Reading the interface of a minibinder against malate dehydrogenase

The target is a protein annotated as malate dehydrogenase, and the sequence used here may be a single domain of it. The site consists of helical surfaces and an adjoining loop, with hydrophobic side chains bordered by charged and polar ones.

Target sequence: MDNYETEVNAISTIERICLKFHAVARQLRARHSNRQTLEIEDEYDVQDLMHALLKINFDDIRPEEWTPSNSGGSARVDFLLKKEKIVIEIKKTRTSLKPSEIGAQLLVDIARYRQHPDCELLFCFIYDPEGIIGNPIGFERDLENSGSDLKVRTIVGPKG

Starting minibinder, 69 residues: ERRFALVPIIGKNGEPLVIVVAMDIKGSPDDVEIHAYIVPGKTEDQYDPEQRQKIIEKAEEEIEEEDNQ

Co-folded model of the target and the binder:
């Protein structure tokens, strides 16, 4: 199996999932009759749905915690696709959290994951259903062009 | 082709639930539909092939209802 082709397919798969996430989340909330629903209220709800979406396409997902031994302090990842060497970080916007604060948190993550032996790409998904990030394209580009030698992909969704 | 993934969660009232995600690939890799459902179910049900299949069948009924719009 060609690892380059596997990596390209993984990135496009994650991008597709992120871009479709809001439509899926709305479907879960708006079920007919008296069927069970799930409302995405916080970052942990985003993680739960994202876990299910990733599980369809990836076999080796390490949820929430992965640190090499000898790391200082507690280090937690939201998801590690170990075969693909992709770390996925999840954020959800809320009115009490400014976009600049989310950006600062992710810059710290970029610095941390530069040192992670199983991270060749950091994929950042920011779920922003209320449109709190006013310029999502600019926000994505600023993080991707942060000056780090770690590859970063960022998707703010939904768009619009 | 339709693929499924099941993730157990705990509902707001402590009830055991399963998120069921279905992905339909409709010919090209870019032509993908994704559906998600929540059904009652225990964490262990996803490891029992018969219970897993029952959960999937409930989700397929809802997908068919959506397709018929």
């Amino acid at each position: 199996m060609d690892n380059y082709e596997t990596e390209v397919n993984a990135i496009s798969t994650i991008e597709r999932i992120c871009l479709k996430f809001h439509a899926v989340a709305r479907q879960l909330r708006a079920r007919h009759s008296n069927r069970q629903t799930l409302e995405i209220e916080d970052e942990y709800d985003v993680q739960d749905l994202m876990h299910a979406l990733l599980k369809i396409n990836f076999d080796d997902i390490r949820p929430e915690e992965w640190t090499p031994s000898n790391s200082g302090g507690s280090a937690r990842v939201d998801f590690l696709l170990k075969k693909e060497k992709i770390v996925i970080e999840i954020k959800k916007t809320r009115t009490s959290l400014k976009p600049s604060e989310i950006g600062a948190q992710l810059l710290v993550d970029i610095a941390r994951y530069r040192q992670h032996p199983d991270c060749e790409l950091l994929f950042c998904f920011i779920y922003d259903p209320e449109g709190i990030i006013g310029n999502p394209i600019g926000f994505e580009r600023d993080l991707e062009n942060s000056g780090s030698d770690l590859k970063v992909r960022t998707i703010v969704g939904p768009k619009g | 082709e339709r693929r499924f993934a099941l993730v157990p969660i705990i509902g707001k009232n402590g009830e055991p639930l399963v998120i069921v995600v279905a992905m339909d690939i409709k010919g090209s890799p870019d032509d993908v539909e994704i559906h998600a459902y929540i059904v009652p179910g225990k964490t262990e049900d996803q490891y029992d092939p018969e219970q897993r299949q029952k959960i999937i069948e409930k989700a397929e009924e809802e997908i068919e209802e959506e397709d018929n719009q």

The binder lays three strands across the site. Its Val7, Val21, Ile34 and Ile38 cover a patch that includes target Val24, Leu28, Ala52 and Leu53, while glutamates on its second helix pair with target Arg31 and Arg35. All structures and binding changes here are computed, not measured. Each candidate is made from the best design so far, called the parent, and compared with it.

The first candidate carries Leu17Asn and is predicted to bind about as tightly as the parent. Leu17, on the second strand, rests against target Gln36, which the more polar asparagine only grazes, and binder Val32 picks up packing against target Lys20. The leucine contact seems to contribute little, and the parent stays.

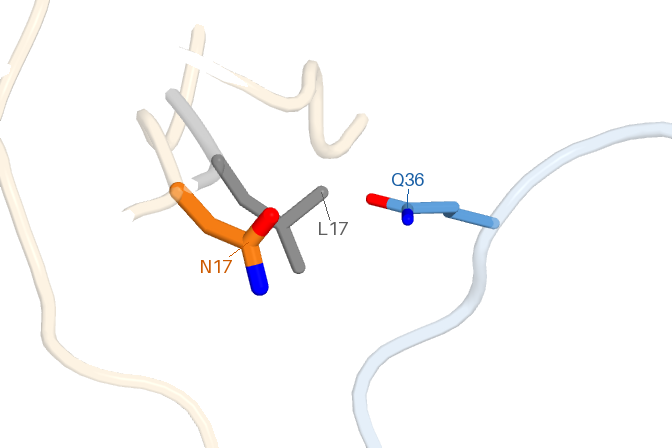
Leu17Asn beside target Gln36, with the old side chain in gray, the new one in orange and the target in blue. Here and below, any dashes link polar atoms that lie close in one sampled model; the text follows the consensus of the predictions, so the two can differ.

The predicted affinity conferred by Val21Tyr, Asp30Trp, His35Tyr and Glu62Gln trails the parent's by a wide margin. In the parent, Val21 sits against target Ala52 and Leu53, His35 brushes target Gln27, and both acids form salt bridges with target arginines. The candidate cannot be placed reliably, so its contacts are unknown. Crowding at position 21 and lost charge pairs are plausible causes, and the set is dropped.

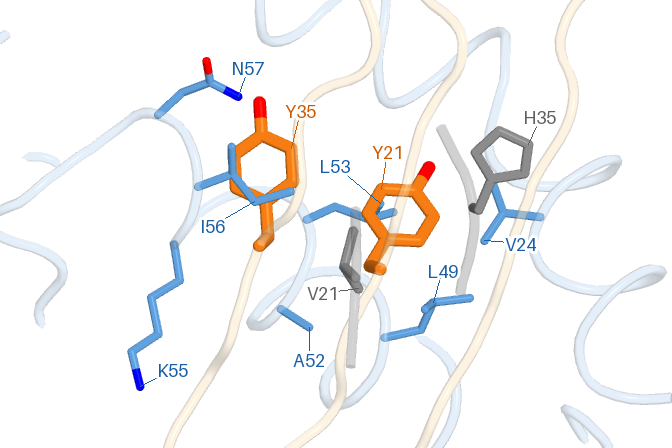
Val21Tyr and His35Tyr laid onto the parent's pose, with target residues including Val24, Ala52 and Leu53.

With His35Arg, modelled binding is far better than the parent's. Where histidine hardly reaches target Gln27 from the third strand, the longer, flexible arginine lies against it. Binder Ile19 and Ile38 gain contacts with target Ala52 and Thr37 respectively, while Met23 and Val32 lose theirs with target Asn57 and Arg16. Greater reach and a small resettling of the sheet may explain the gain. This candidate becomes the parent.

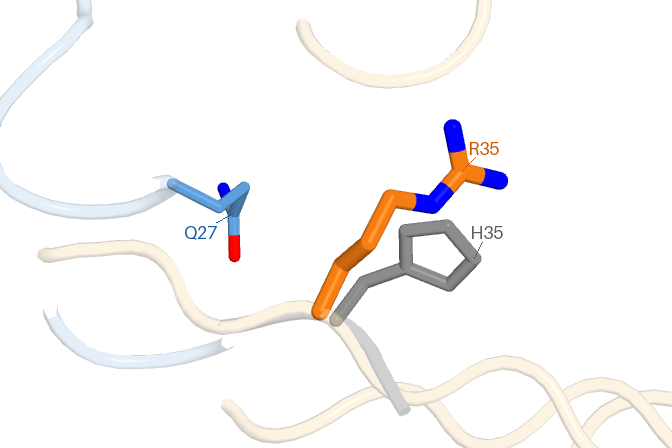
His35Arg beside target Gln27.

Next come Val7Asn, Ile34Leu, Glu62Tyr and Glu66Asp, and the resulting binder is predicted to be much looser than the parent. No dependable pose emerges. The parent's Val7 touches target His51 and Ala52, and its Ile34 touches target Lys20 and Val24. Its Glu62 pairs with target arginines, while Glu66 is peripheral. Burying a polar amide at position 7 could be costly, but the edits cannot be separated, and none is kept.

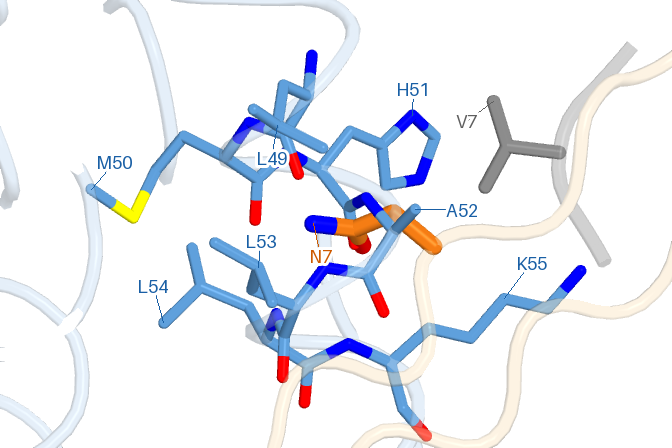
Val7Asn laid onto the parent's pose, near target His51, Ala52 and Lys55.

The computed affinity conferred by Val7Leu exceeds the parent's. On the first strand, leucine keeps valine's contacts with target His51 and Ala52 and also reaches target Asp48 and Lys55. Charged residues have nonpolar carbons too, and the longer side chain probably covers more of that surface. The edit is carried forward.

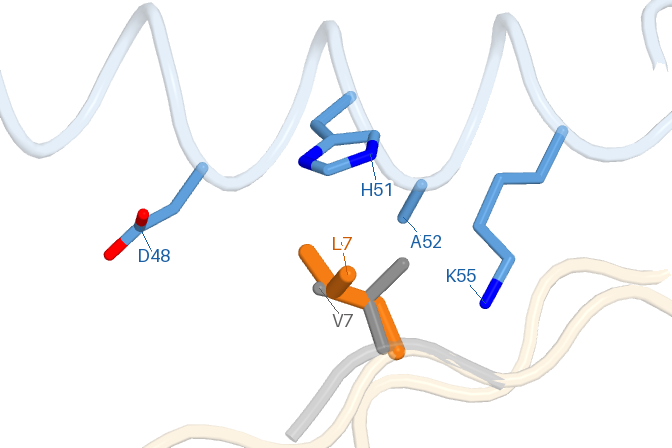
Val7Leu among target Asp48, His51, Ala52 and Lys55.

For Tyr37Asp, predicted binding is worse than the parent's. This third-strand tyrosine leans on target Arg31, and aspartate makes a salt bridge there instead. Other polar contacts appear, but binder Ile38 loses its backbone hydrogen bond to target Arg31 and its packing with target Leu38, and Val32 loses packing with target Lys20. The new polar contacts apparently do not repay these losses, so tyrosine stays.

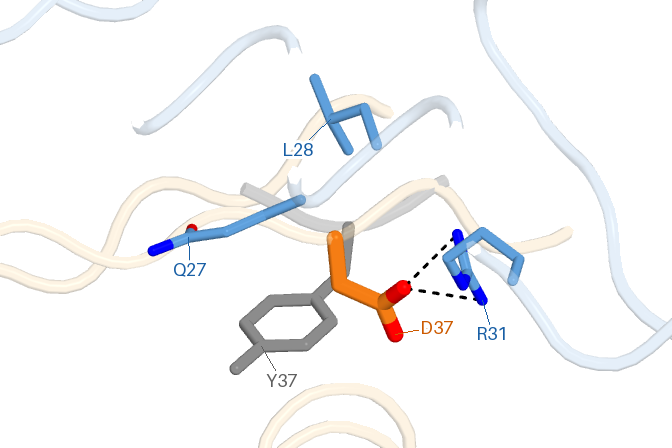
Tyr37Asp with target Gln27, Leu28 and Arg31.

The candidate with Glu62Asp is expected to bind about as tightly as the parent. The shorter acid on the second helix keeps its packing and salt bridge with target Arg35 but gives up the bridge to target Arg31. That bridge appears dispensable, and the parent is unchanged.

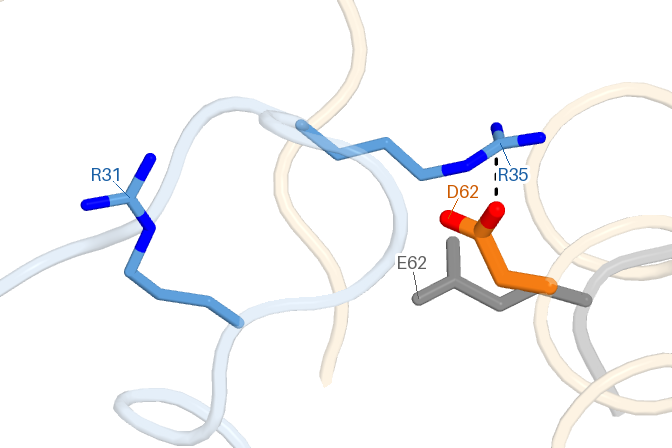
Glu62Asp with target Arg31 and Arg35.

The modelled affinity conferred by Glu15Met, Leu17Tyr, Arg35Thr and Tyr37Gln falls far below the parent's. Tyr17 gains a hydrogen bond to target Gln36, and Gln37 trades packing for a hydrogen bond to target Arg31. However, Met15 makes no lasting contact, Thr35 scarcely meets target Gln27, and binder Ile19 and Ile38 lose some packing. Removing the binder's arginine is a reasonable suspect, though untested alone here. The set is dropped.

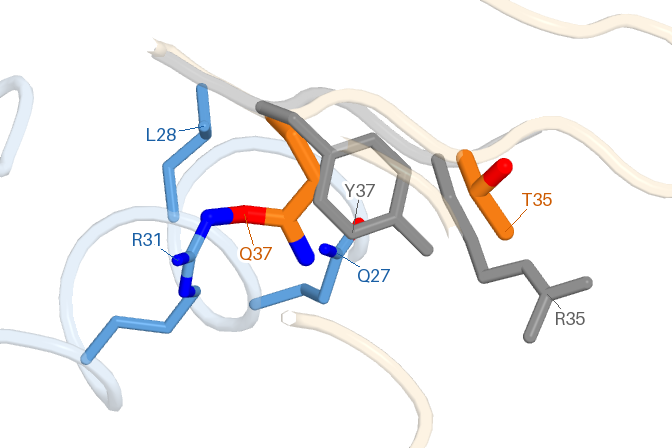
Tyr37Gln and Arg35Thr with target Gln27, Leu28 and Arg31.

With Ile38Val, computed binding is about equal to the parent's. The smaller third-strand residue still meets target Gln36, Thr37 and Leu38, but loses target Leu28 and the backbone hydrogen bond to target Arg31. The remaining loop contacts seem sufficient. With no gain, isoleucine stays.

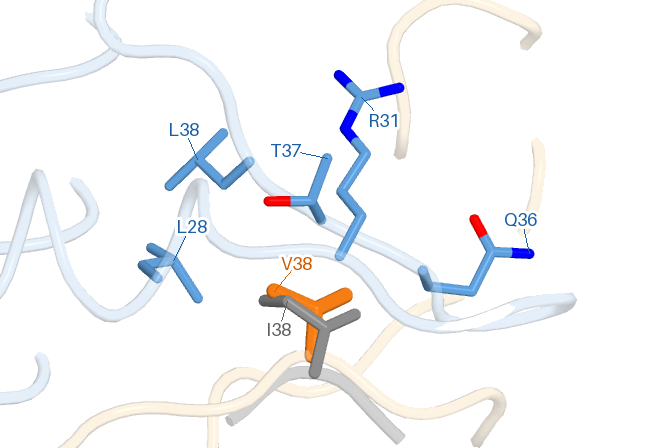
Ile38Val among target Leu28, Arg31, Gln36, Thr37 and Leu38.

Leu7Ile, Pro29Gln, Tyr37Ile and Glu66His together give a binder predicted to be much looser than the parent. Ile7, branched nearer the backbone, no longer reaches target Asp48, and Ile37 only skims target Arg31, where tyrosine rests. Positions 29 and 66 lose contacts that are already faint. Thinner packing at 7 and 37 may be responsible, and the parent stands.

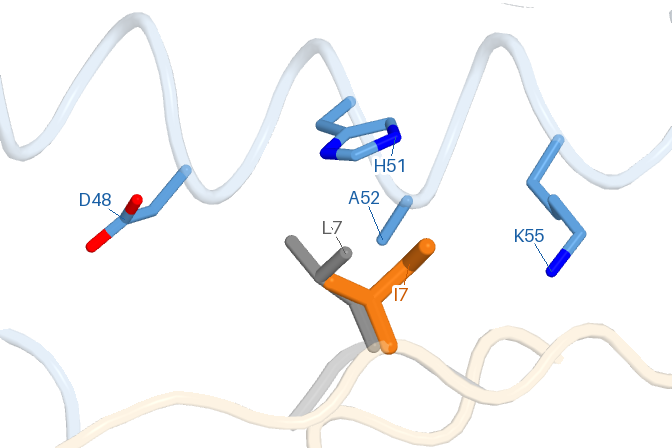
Leu7Ile among target Asp48, His51, Ala52 and Lys55.

The predicted affinity conferred by Val32Tyr, Ile38Val, Glu57Lys and Glu62Tyr roughly equals the parent's. Tyr32 adds packing with target Arg16 but loses a backbone hydrogen bond to target Lys20. Val38 covers less of the target, Lys57 stays off the interface, and Tyr62 exchanges salt bridges for a backbone hydrogen bond to target Arg35. Gains and losses may cancel, and nothing is carried forward.

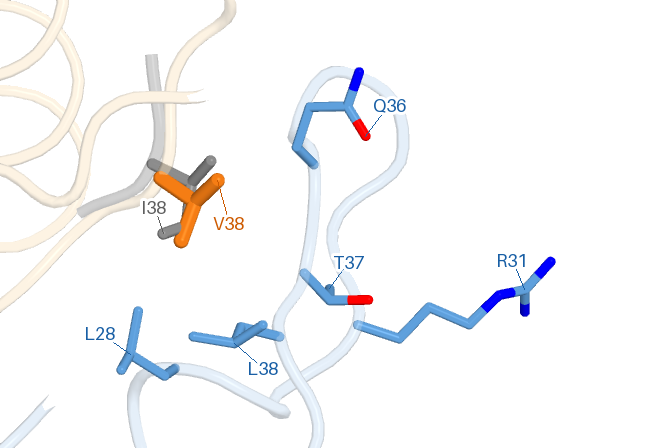
Ile38Val with target Leu28, Arg31, Gln36, Thr37 and Leu38.

For Phe4Tyr, modelled binding is about level with the parent's. Either ring on the first strand makes only glancing contact with target Ile56, so the added hydroxyl probably has little to act on. Phenylalanine stays.

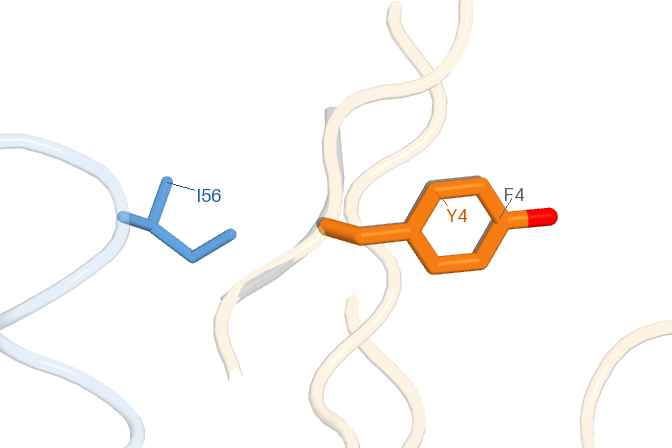
Phe4Tyr near target Ile56.

Leu17Ile, Thr43Pro, Glu62Tyr and Glu66Asp are evaluated together, and the resulting binder is predicted to be tighter than the parent. Tyr62 gives up glutamate's salt bridges but lies against target Arg35 with a backbone hydrogen bond. Asp66, replacing a barely engaged glutamate, now bridges to that arginine. Ile17 remains marginal, and Pro43, in the first helix, makes no stable target contact. Binder Lys12 and Glu15 gain hydrogen bonds to the target's Glu39 backbone and Gln36 respectively, while Ile38 loses its bond to target Arg31. The new arrangement around target Arg35 may help, but no single edit can take the credit. All four pass into the parent.

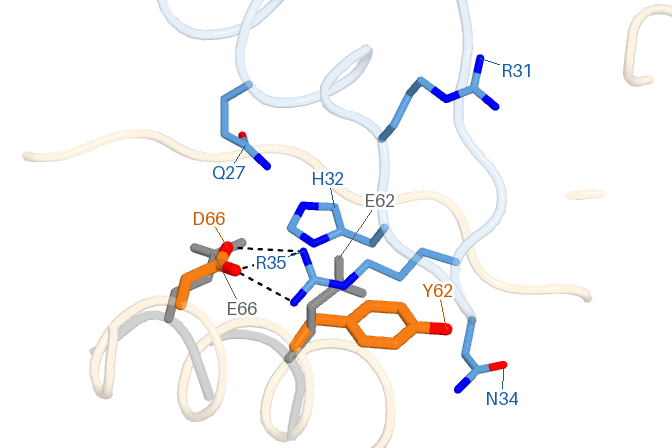
Glu62Tyr and Glu66Asp with target Gln27, Arg31, His32, Asn34 and Arg35.

The computed affinity conferred by Leu7Ile, Lys12Thr, Ala36Ser and Ile38Thr lags far behind the parent's. Without a trustworthy pose, only the old contacts offer clues. Threonine cannot reproduce the salt bridges from loop residue Lys12 to target Glu41 and Asp45. Hydroxyls also arrive at Ala36, whose backbone bonds to target Gln27, and at Ile38, which nestles against target leucines. Any of these, or the reshaping at position 7, could hurt, and the set is dropped.

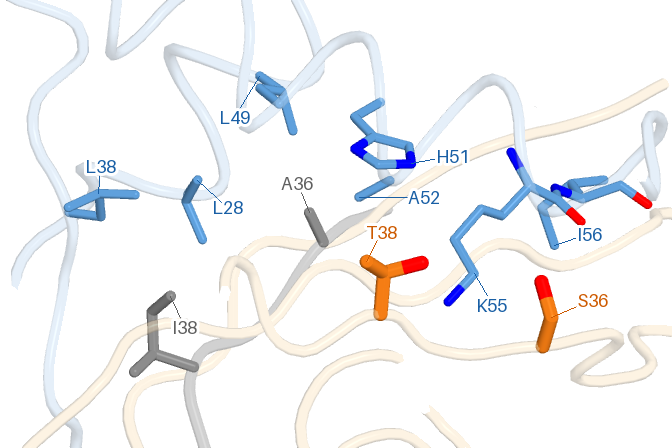
Ile38Thr and Ala36Ser laid onto the parent's pose, with target residues including Leu28, Leu38 and Leu49.

With Tyr62Asp, predicted binding is about the same as the parent's. Aspartate still touches target Arg35 but lacks the backbone hydrogen bond, which suggests that neither that bond nor the ring is essential. Tyrosine stays.

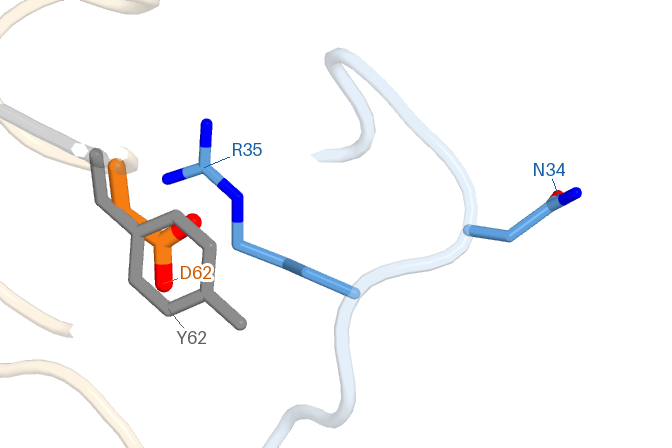
Tyr62Asp with target Asn34 and Arg35.

The Phe4Leu candidate is expected to bind about as tightly as the parent. Leucine, like phenylalanine, only brushes target Ile56, consistent with a side chain that contributes little to the interface. The parent is retained.

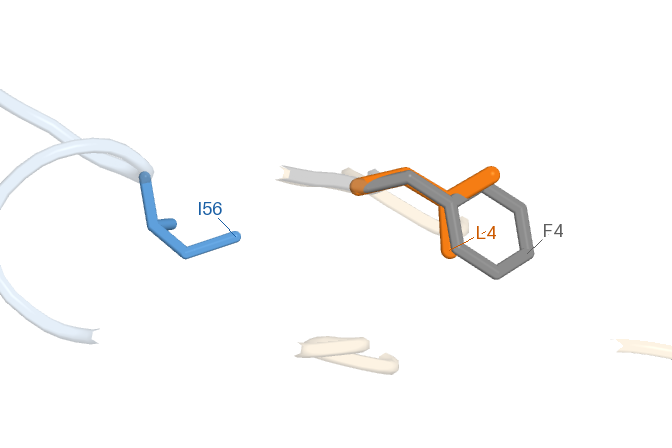
Phe4Leu near target Ile56.

The modelled affinity conferred by Leu7Gln, Glu15Thr, Val21Met and Arg35Glu falls far short of the parent's. Gln7 forms hydrogen bonds to target His51 and Lys55 but packs less widely than leucine, and Met21 keeps valine's partners. Thr15 loses the hydrogen bond to target Gln36, and Glu35 hardly reaches target Gln27. Undoing the packing at 7 and 35 is a likely cause, although the edits are not isolated. None is kept.

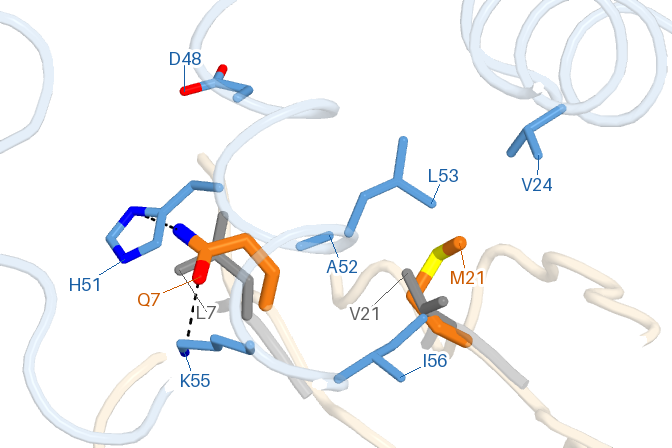
Leu7Gln and Val21Met with target residues including His51, Ala52, Leu53, Lys55 and Ile56.

The best design overall carries Val7Leu, Leu17Ile, His35Arg, Thr43Pro, Glu62Tyr and Glu66Asp. Its interface is modelled with confidence, and it is predicted to bind far better than the start.

Final sequence: ERRFALLPIIGKNGEPIVIVVAMDIKGSPDDVEIRAYIVPGKPEDQYDPEQRQKIIEKAEEYIEEDDNQ

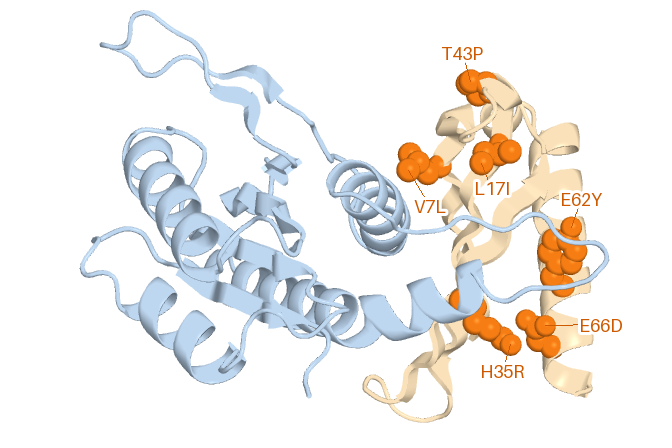
The final complex, with the target in pale blue, the binder in pale orange and side chains that differ from the start as orange spheres.

Against this target, the predictions favor a hydrophobic sheet face, with binder Leu7, Ile19, Val21 and Ile34 over the helices and isoleucine or valine at 38 against the loop. The clearest single preferences are leucine over valine at 7, arginine over histidine at 35 beside target Gln27, and tyrosine over aspartate at 37. At the rim, the favored design pairs Lys12 with target Glu41 and Asp45, Asp30 with target Arg16, and Glu65 and Asp66 with target Arg35. Binder positions 4, 17 and 62 tolerate some variety. The predictions discourage trading sheet packing for extra polar contacts. Polar residues at 7 or 38, bulkier ones at 21, and threonine or glutamate at 35 also deserve caution, though that evidence comes only from combined edits.